Interviewer: The target is a PqqD family protein from an unclassified Sphingomonas: MTLAPSAVLSRSATLIEAEVDDELLGLHIDSGLCYGLNATAAAIWNRIATPLRFDTLVDWLVDEFSVAHDQCVVEASALIAELAADGLIRIDGDPAH

The starting antibody Fv, with heavy (HC) and light (LC) chains each numbered sequentially, is: VH: QVQLTESGPGLVAPSQSLSITCTVSGFSLSEDRVHWVRQPPGKGLEWLVVIEHDGDTDYNSALKSRLSISKDNSKSQVFLKMNSLQTDDTAMYYCARDKSMSYWGQGTTLTVSS VL: DIELTQSPATLSVTPGDSVSLSCRASQSVSELFHWYQQKSHESPRLLIKYANTRHSGIPSRFSGSGSGTDFTLSINSVETEDFGMYFCQQNEDYPATFGGGTKLEIK

Predicted structure:
Amino acid sequence: MTLAPSAVLSRSATLIEAEVDDELLGLHIDSGLCYGLNATAAAIWNRIATPLRFDTLVDWLVDEFSVAHDQCVVEASALIAELAADGLIRIDGDPAH
Amino acid sequence: QVQLTESGPGLVAPSQSLSITCTVSGFSLSEDRVHWVRQPPGKGLEWLVVIEHDGDTDYNSALKSRLSISKDNSKSQVFLKMNSLQTDDTAMYYCARDKSMSYWGQGTTLTVSS
Amino acid sequence: DIELTQSPATLSVTPGDSVSLSCRASQSVSELFHWYQQKSHESPRLLIKYANTRHSGIPSRFSGSGSGTDFTLSINSVETEDFGMYFCQQNEDYPATFGGGTKLEIK
């Protein structure tokens, strides 16, 4: 299931963050859970410090990591859905109804 | 390694047509977009056109009536055609890959002169 | 079309100086704003993408900042290899447009 290009992504949680190489360790203040974000998840988290359209995020990821566009859409959508299910990010404007 | 290489006729007479080719390696044209950008001698950069991974295109509106872009994914080639050439079309022509244009070819010179 | 105005047109400095190059857009641009270096007889080289992200392999003395209509490329402690032309570019709205360039030259 892929996100709409016009969907807007934003942070919905506050993490206490520590960077290790290109990855990120985060403590979710409200739940007390600790999260390990690999390089791709950390990059997404950093880019959405301010709200960002999904299509712009995909373009940035393709540019940064030199990956195929359509594969990036699928993989980024899946990762964003996981982060949303964990309560870390919010997705607005996705017309999946 | 990602590489882009432009090739073209070098010298063309006014009123004729340009056909130049960008040959890519290190990625598939089905994976990302390619732009054409030109630079007249001693001048700045002018964006011409993009062809997206899926074949969608966008053109510089001032030049759209004279420009055409296409590609052949199996040959790893992007083609730019420009009609009705004039002397002020003399420039270095570059192709570049991805949204932020992080990969550029070496460019090919077009001179439009009698 | 979004016009980009770079200033100054020429910036003369001594190696070791820190400098800032300005680019102003005629309309607000989100983060789809990029900076390129071009040395004589070379292709442009991406320095900063998406306003403030340094491209792979670019020295840390280069940084980008700004939003809306005002964007800045900063070079902390200019080195001799940094002299050349610098262009800003936006591609939020097609047609993508470039600024007219700033020449960084030795004083």

Designer: Every structure and binding outcome here is a prediction from a modelled interface, not a measurement.

Interviewer: What is the predicted binding consequence of LC A51V?

Designer: Improvement. Neither alanine nor valine at this CDR-L2 position holds a contact with the target, but LC E31 now rests against target L52 and T56. The larger side chain may help indirectly by adjusting the neighbouring loops. This candidate becomes the working design.

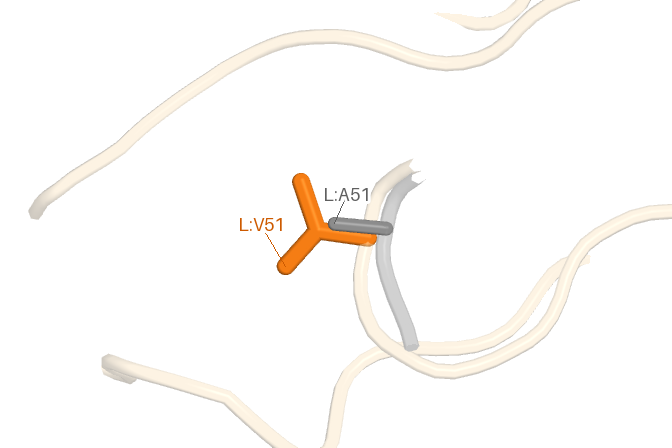
LC A51V, old side chain gray and new orange, with no target residue (blue in these close-ups) near enough to draw. Here and below, any dashes link polar atoms that lie close in one sampled model; the discussion ignores those that don't recur across predictions.

Interviewer: True or false: HC E31V and H53V with LC K49R are predicted to outperform the working design.

Designer: False, they underperform badly, with no reliable placement on the target. Valine cannot make the hydrogen bonds from HC H53 to target H69 and D70, and arginine may disturb the salt bridge between framework residue LC K49 and target E64. HC E31 had leaned on target A68, so any of the mutations could contribute.

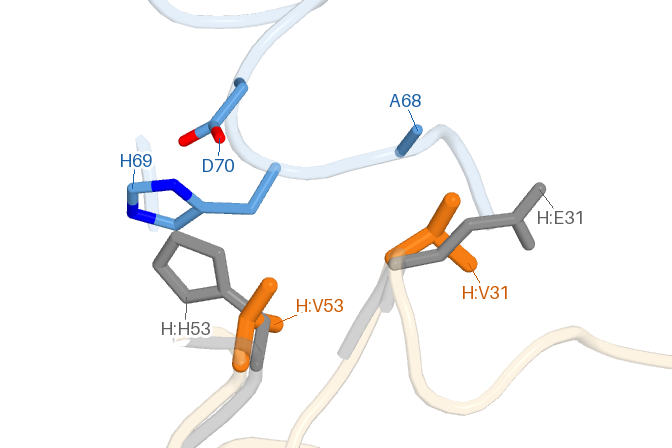
HC E31V and H53V overlaid on the earlier pose, with target A68, H69 and D70.

Interviewer: Would HC H53E and D98G with LC L32K change predicted binding?

Designer: Yes, it is much weaker, and no convincing complex forms. Glutamate at HC 53 would face the acidic target D70, plausibly turning a hydrogen bond into repulsion. Glycine also removes the HC D98 side chain from beside target D63, and lysine adds charge where LC L32 grazed target T56.

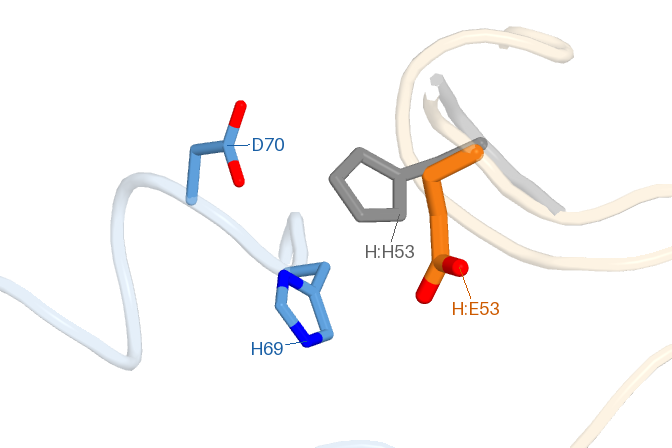
HC H53E overlaid on the earlier pose, with target H69 and D70.

Interviewer: Give me a verdict on the predicted effect of LC S30D.

Designer: None. This CDR-L1 position has no lasting target contact as serine or aspartate. The hydrogen bond from LC T53 to target R47 drops out at no apparent cost, and the mutation is not kept.

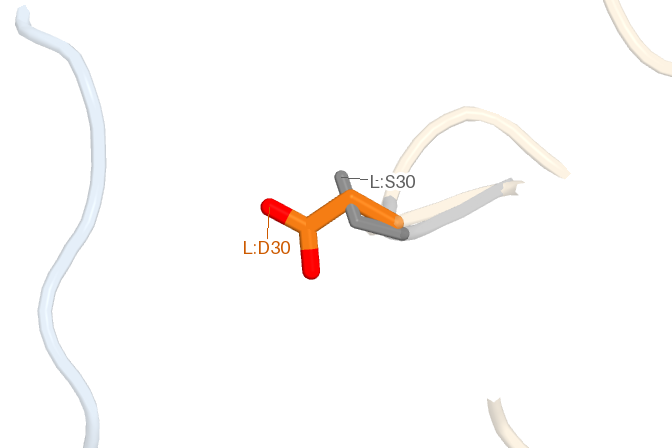
LC S30D, with no target residue near enough to draw.

Interviewer: True or false: HC Y103D is expected to bind better than the working design.

Designer: False, it is expected to bind worse. The CDR-H3 tyrosine hydrogen-bonds to target S66, while aspartate makes no stable contact, probably because it is too short to reach.

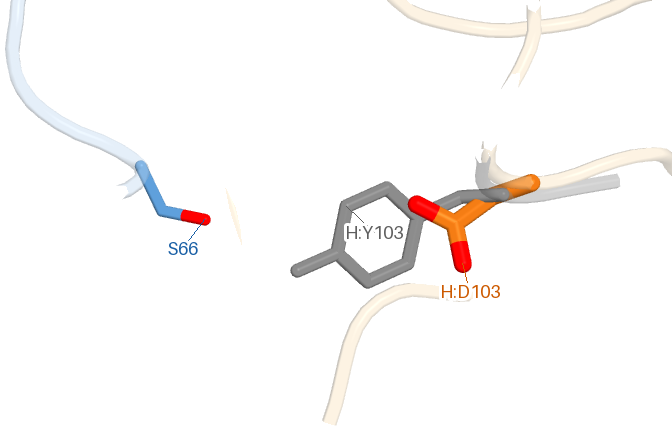
HC Y103D, with target S66.

Interviewer: Would a candidate with HC D98G, HC S100N and LC L32D bind any differently?

Designer: Yes, far more weakly by prediction, with no dependable pose. HC S100 hydrogen-bonds to target D63 through both backbone and side chain, and HC D98 lies against the same residue. Asparagine may fit poorly, glycine may loosen CDR-H3, and LC L32D brings another acid toward an acidic surface. Their effects cannot be separated.

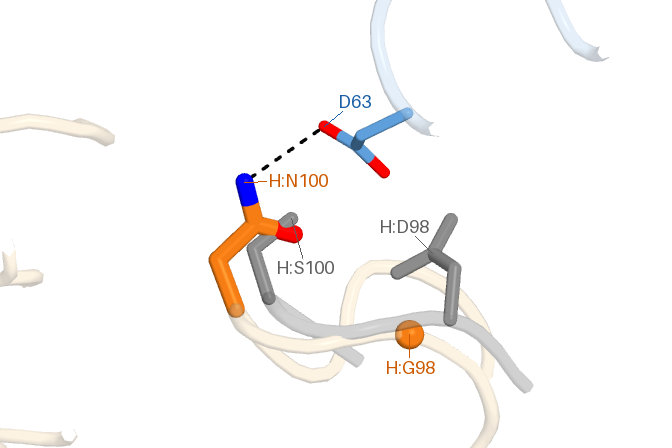
HC S100N and D98G, with target D63.

Interviewer: Sum up the prediction for LC E31D, Y50R and N52G.

Designer: Decline. It is a large one, leaving the binding mode unresolved. LC Y50 lies against target R47, D59, W60 and D63, and arginine would replace that aromatic ring with a positive charge near target R47. Shortening LC E31 may also strain its salt bridge to that arginine, which LC N52 only brushed.

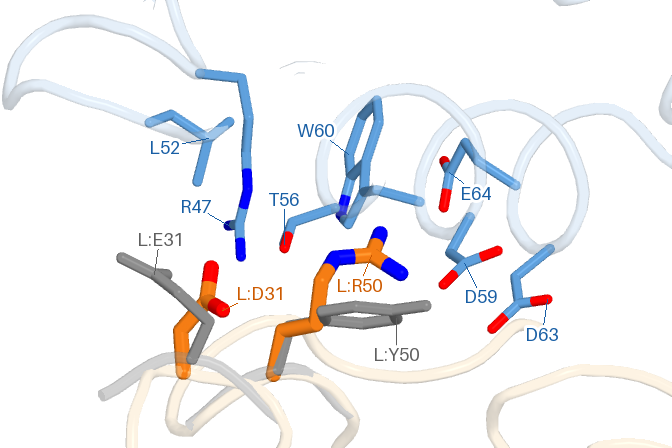
LC Y50R and E31D overlaid on the earlier pose, with target residues including R47, D59, W60 and D63.

Interviewer: True or false: LC N52D would beat the working design in predicted binding.

Designer: False, the two tie. Aspartate turns a glancing contact with target R47 into a salt bridge, and LC T53 gains a hydrogen bond to target W60, but LC Y50 stops packing against target R47. The gains and loss may cancel, and the mutation is set aside.

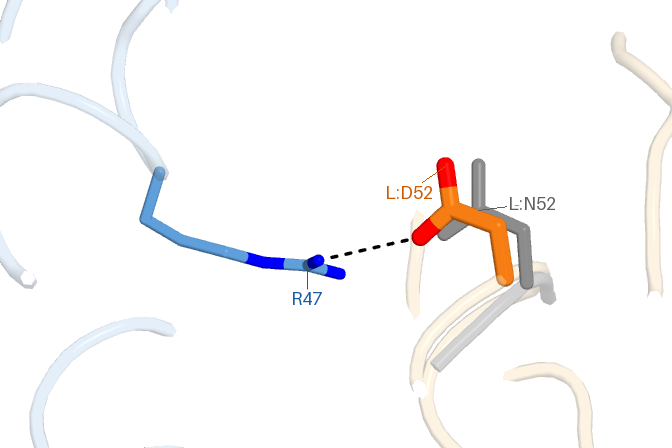
LC N52D, with target R47.

Interviewer: Would HC D32F with LC E31Q and N91S alter modelled binding?

Designer: Yes, it is stronger. In CDR-H1, HC D32 sat near the like charge of target D63, whereas phenylalanine nestles against target V62, S66 and V67. LC Q31 meets target R47 with a hydrogen bond in place of the salt bridge, and LC 91 has no firm contact either way. Target S66 switches its hydrogen bond from HC Y103 to HC R97, and LC T53 gains one to target W60.

Trading repulsion for nonpolar packing is a plausible explanation, though no mutation is isolated. All three enter the working design.

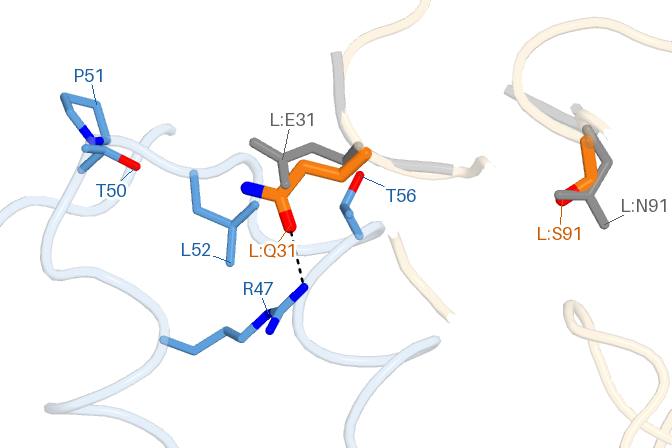
LC E31Q and N91S, with target R47, T50, P51, L52 and T56.

Interviewer: What does HC S100D do to computed binding?

Designer: Decline. The backbone hydrogen bond to target D63 survives, but the hydroxyl that also bonded to it gives way to a carboxylate, which probably repels it. HC E31 loses its backbone bond to target H69 too. A new salt bridge from HC K99 to target D59 apparently cannot compensate.

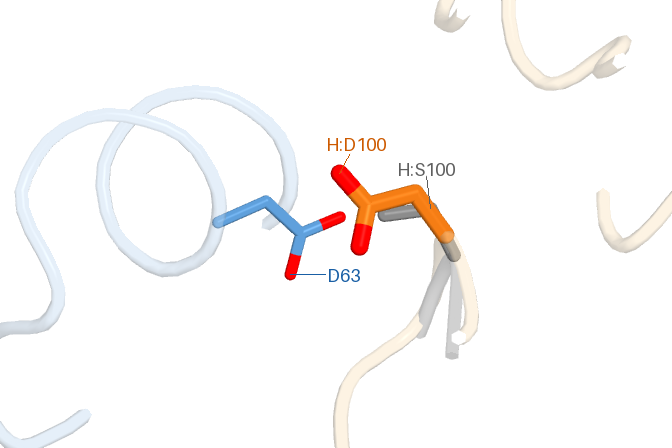
HC S100D, with target D63.

Interviewer: True or false: HC D58Y is predicted to outperform the working design.

Designer: False, they come out level. Neither side chain at this CDR-H2 position engages the target, which likely explains why such different chemistry matters so little. The aspartate stays.

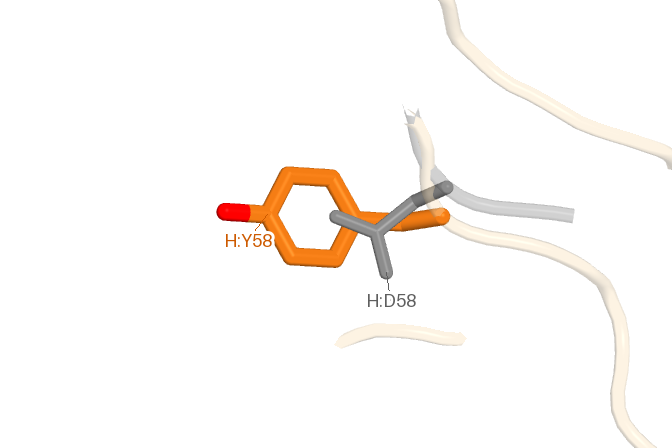
HC D58Y, with no target residue near enough to draw.

Interviewer: Would HC R33D and S100G with LC Y50F bind any differently?

Designer: Yes, much more weakly in the model. HC R33D loses the salt bridge to target D59, and glycine at HC 100 keeps only the backbone bond to target D63. Phenylalanine at LC 50 preserves the ring packing but loses hydrogen bonds to target D63 and the backbone of target D59. Together, these losses suggest that the target's acids need polar partners.

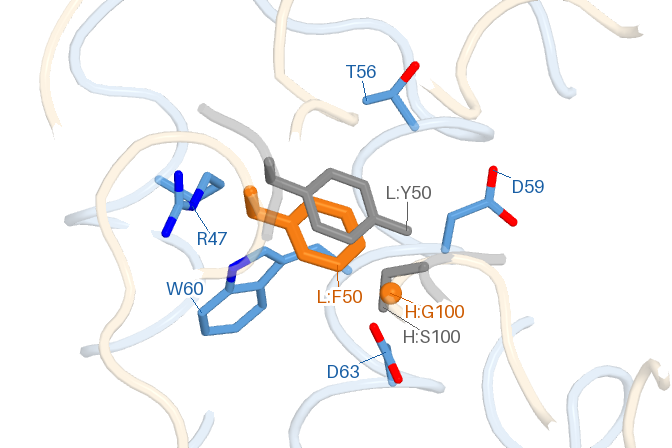
LC Y50F and HC S100G, with target R47, T56, D59, W60 and D63.

Interviewer: Which word describes the expected effect of HC D98G with LC Q31E and T53D?

Designer: Decline. The drop is steep, and the binder sits differently. LC 31 leaves target R47 and L52 and only skims target S66. LC 53 exchanges hydrogen bonds to target R47 and W60 for one to target S66, while HC G98 hardly reaches target D63. Adding acids near a target arginine evidently does not guarantee a salt bridge.

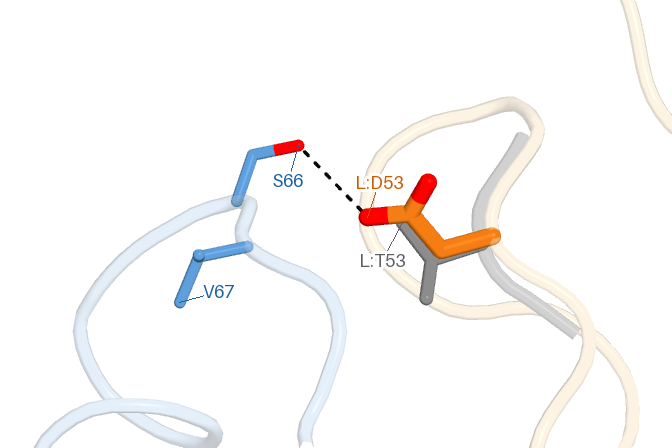
LC T53D, with the old binder overlaid on the new pose beside target S66 and V67.

Interviewer: True or false: HC E31I and S102K with LC T53Y would improve predicted binding.

Designer: False, this candidate falls far short and finds no trustworthy pose. Tyrosine may be too bulky where LC T53 fits against target R47 and W60. However, isoleucine also changes the side chain against target A68, and lysine replaces a serine at the fringe of target D63, so the cause is uncertain.

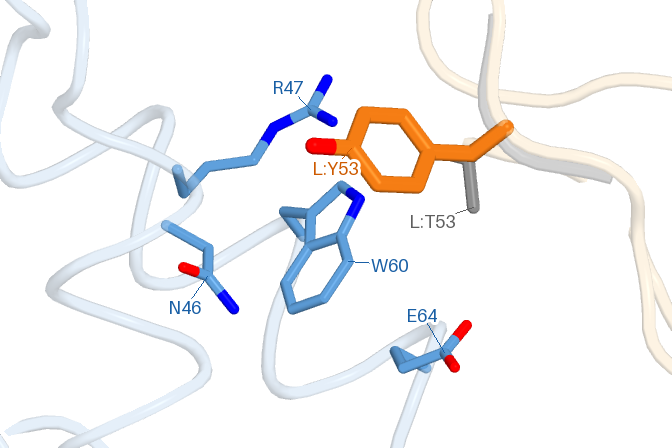
LC T53Y overlaid on the earlier pose, with target N46, R47, W60 and E64.

Interviewer: Would HC E31M and S100N with LC Y50A shift computed binding?

Designer: Yes, it is far weaker, without a credible docking arrangement. Alanine removes the ring lying across target D59, W60 and D63, along with its hydroxyl. Asparagine alters another partner of target D63, so that region probably loses much of its support. The part played by methionine near target A68 is unknown.

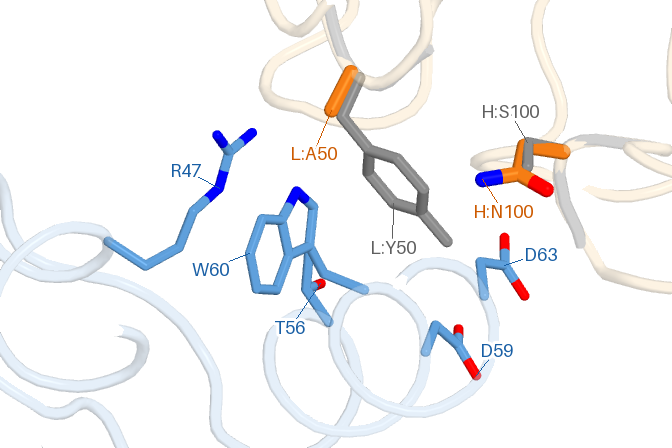
LC Y50A and HC S100N overlaid on the earlier pose, with target R47, T56, D59, W60 and D63.

Interviewer: A verdict on the predicted consequence of HC F32I and R97N with LC T53R?

Designer: Decline. It is severe, and no clear pose emerges. Isoleucine may not reproduce the phenylalanine's fit against target V62, S66 and V67, and asparagine may not reach target S66 as HC R97 does. LC T53R would also put a long, positive side chain beside target R47.

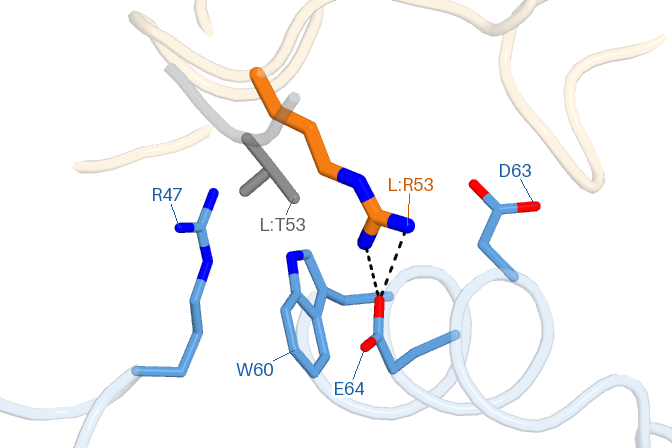
LC T53R, with target R47, W60, D63 and E64.

Interviewer: True or false: LC Q31R is expected to outperform the working design.

Designer: False, it is a tie. Arginine gives up the hydrogen bond to target R47 but lies along target L52, T56 and W60, while LC K49 and Y50 lose some contact. The broader packing may offset those losses. The working design keeps glutamine.

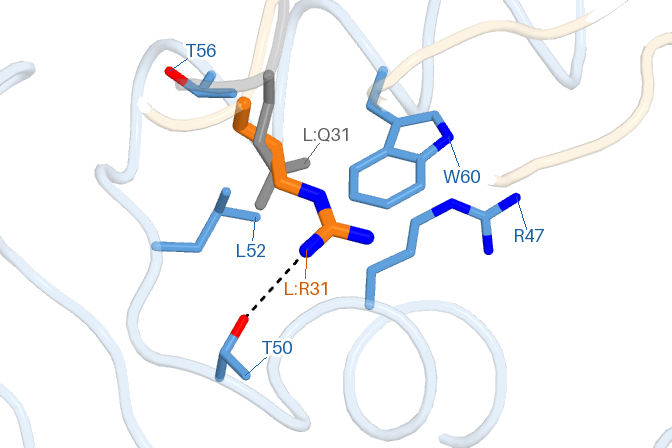
LC Q31R, with target R47, T50, L52, T56 and W60.

Interviewer: Would HC F32Y and D98G with LC Q31E bind any differently?

Designer: Yes, the prediction is much weaker binding, with no settled placement. Tyrosine adds a hydroxyl near target V62 and V67, glycine removes packing against target D63, and glutamate restores a charge near target R47 that earlier designs tolerated. Every candidate with HC D98G fares badly, which suggests the aspartate supports CDR-H3, but that mutation never appears alone.

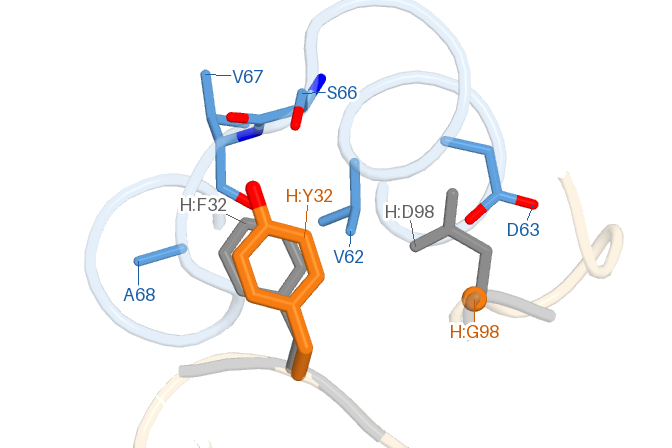
HC F32Y and D98G overlaid on the earlier pose, with target V62, D63, S66, V67 and A68.

Interviewer: Which design comes out best overall?

Designer: The one carrying HC D32F and LC E31Q, A51V and N91S. It has a confidently modelled interface and is predicted to bind better than the start: VH: QVQLTESGPGLVAPSQSLSITCTVSGFSLSEFRVHWVRQPPGKGLEWLVVIEHDGDTDYNSALKSRLSISKDNSKSQVFLKMNSLQTDDTAMYYCARDKSMSYWGQGTTLTVSS VL: DIELTQSPATLSVTPGDSVSLSCRASQSVSQLFHWYQQKSHESPRLLIKYVNTRHSGIPSRFSGSGSGTDFTLSINSVETEDFGMYFCQQSEDYPATFGGGTKLEIK

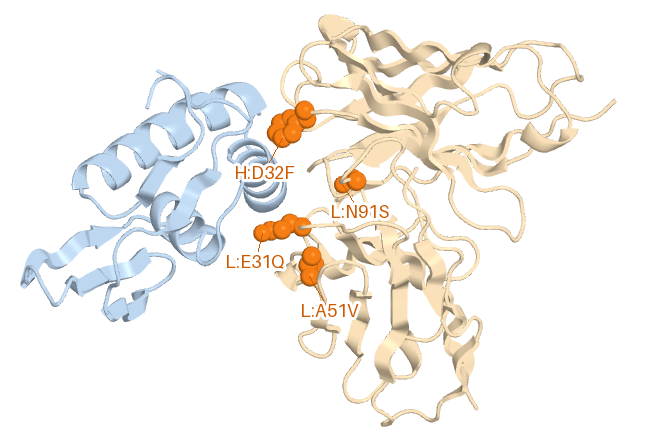
The final complex, target pale blue and binder pale orange, with side chains that differ from the start as orange spheres.

Interviewer: What does this target want from a binder?

Designer: The predictions favor aromatic packing and hydrogen-bond donors along the target's acidic helix. That means tyrosine at LC 50 against target D59, W60 and D63, and serine at HC 100 for target D63. Positive side chains flank them, HC R33 pairing with target D59 and LC K49 with target E64.

Toward the adjoining target loop, they favor phenylalanine at HC 32 by target V62 and V67, arginine at HC 97 for target S66, and histidine at HC 53 for target H69 and D70. On the other side, a small, polar threonine at LC 53 suits target R47 and W60, while LC 31 accepts glutamine or arginine. Valine at LC 51 seems to help indirectly. Many of these preferences rest on combined mutations and remain tentative.

The predictions argue against aspartate at HC 100 or HC 103, each unfavorable alone. Less certainly, they discourage glycine at HC 98, bulky or charged side chains at LC 53, and removing the ring or hydroxyl of LC Y50.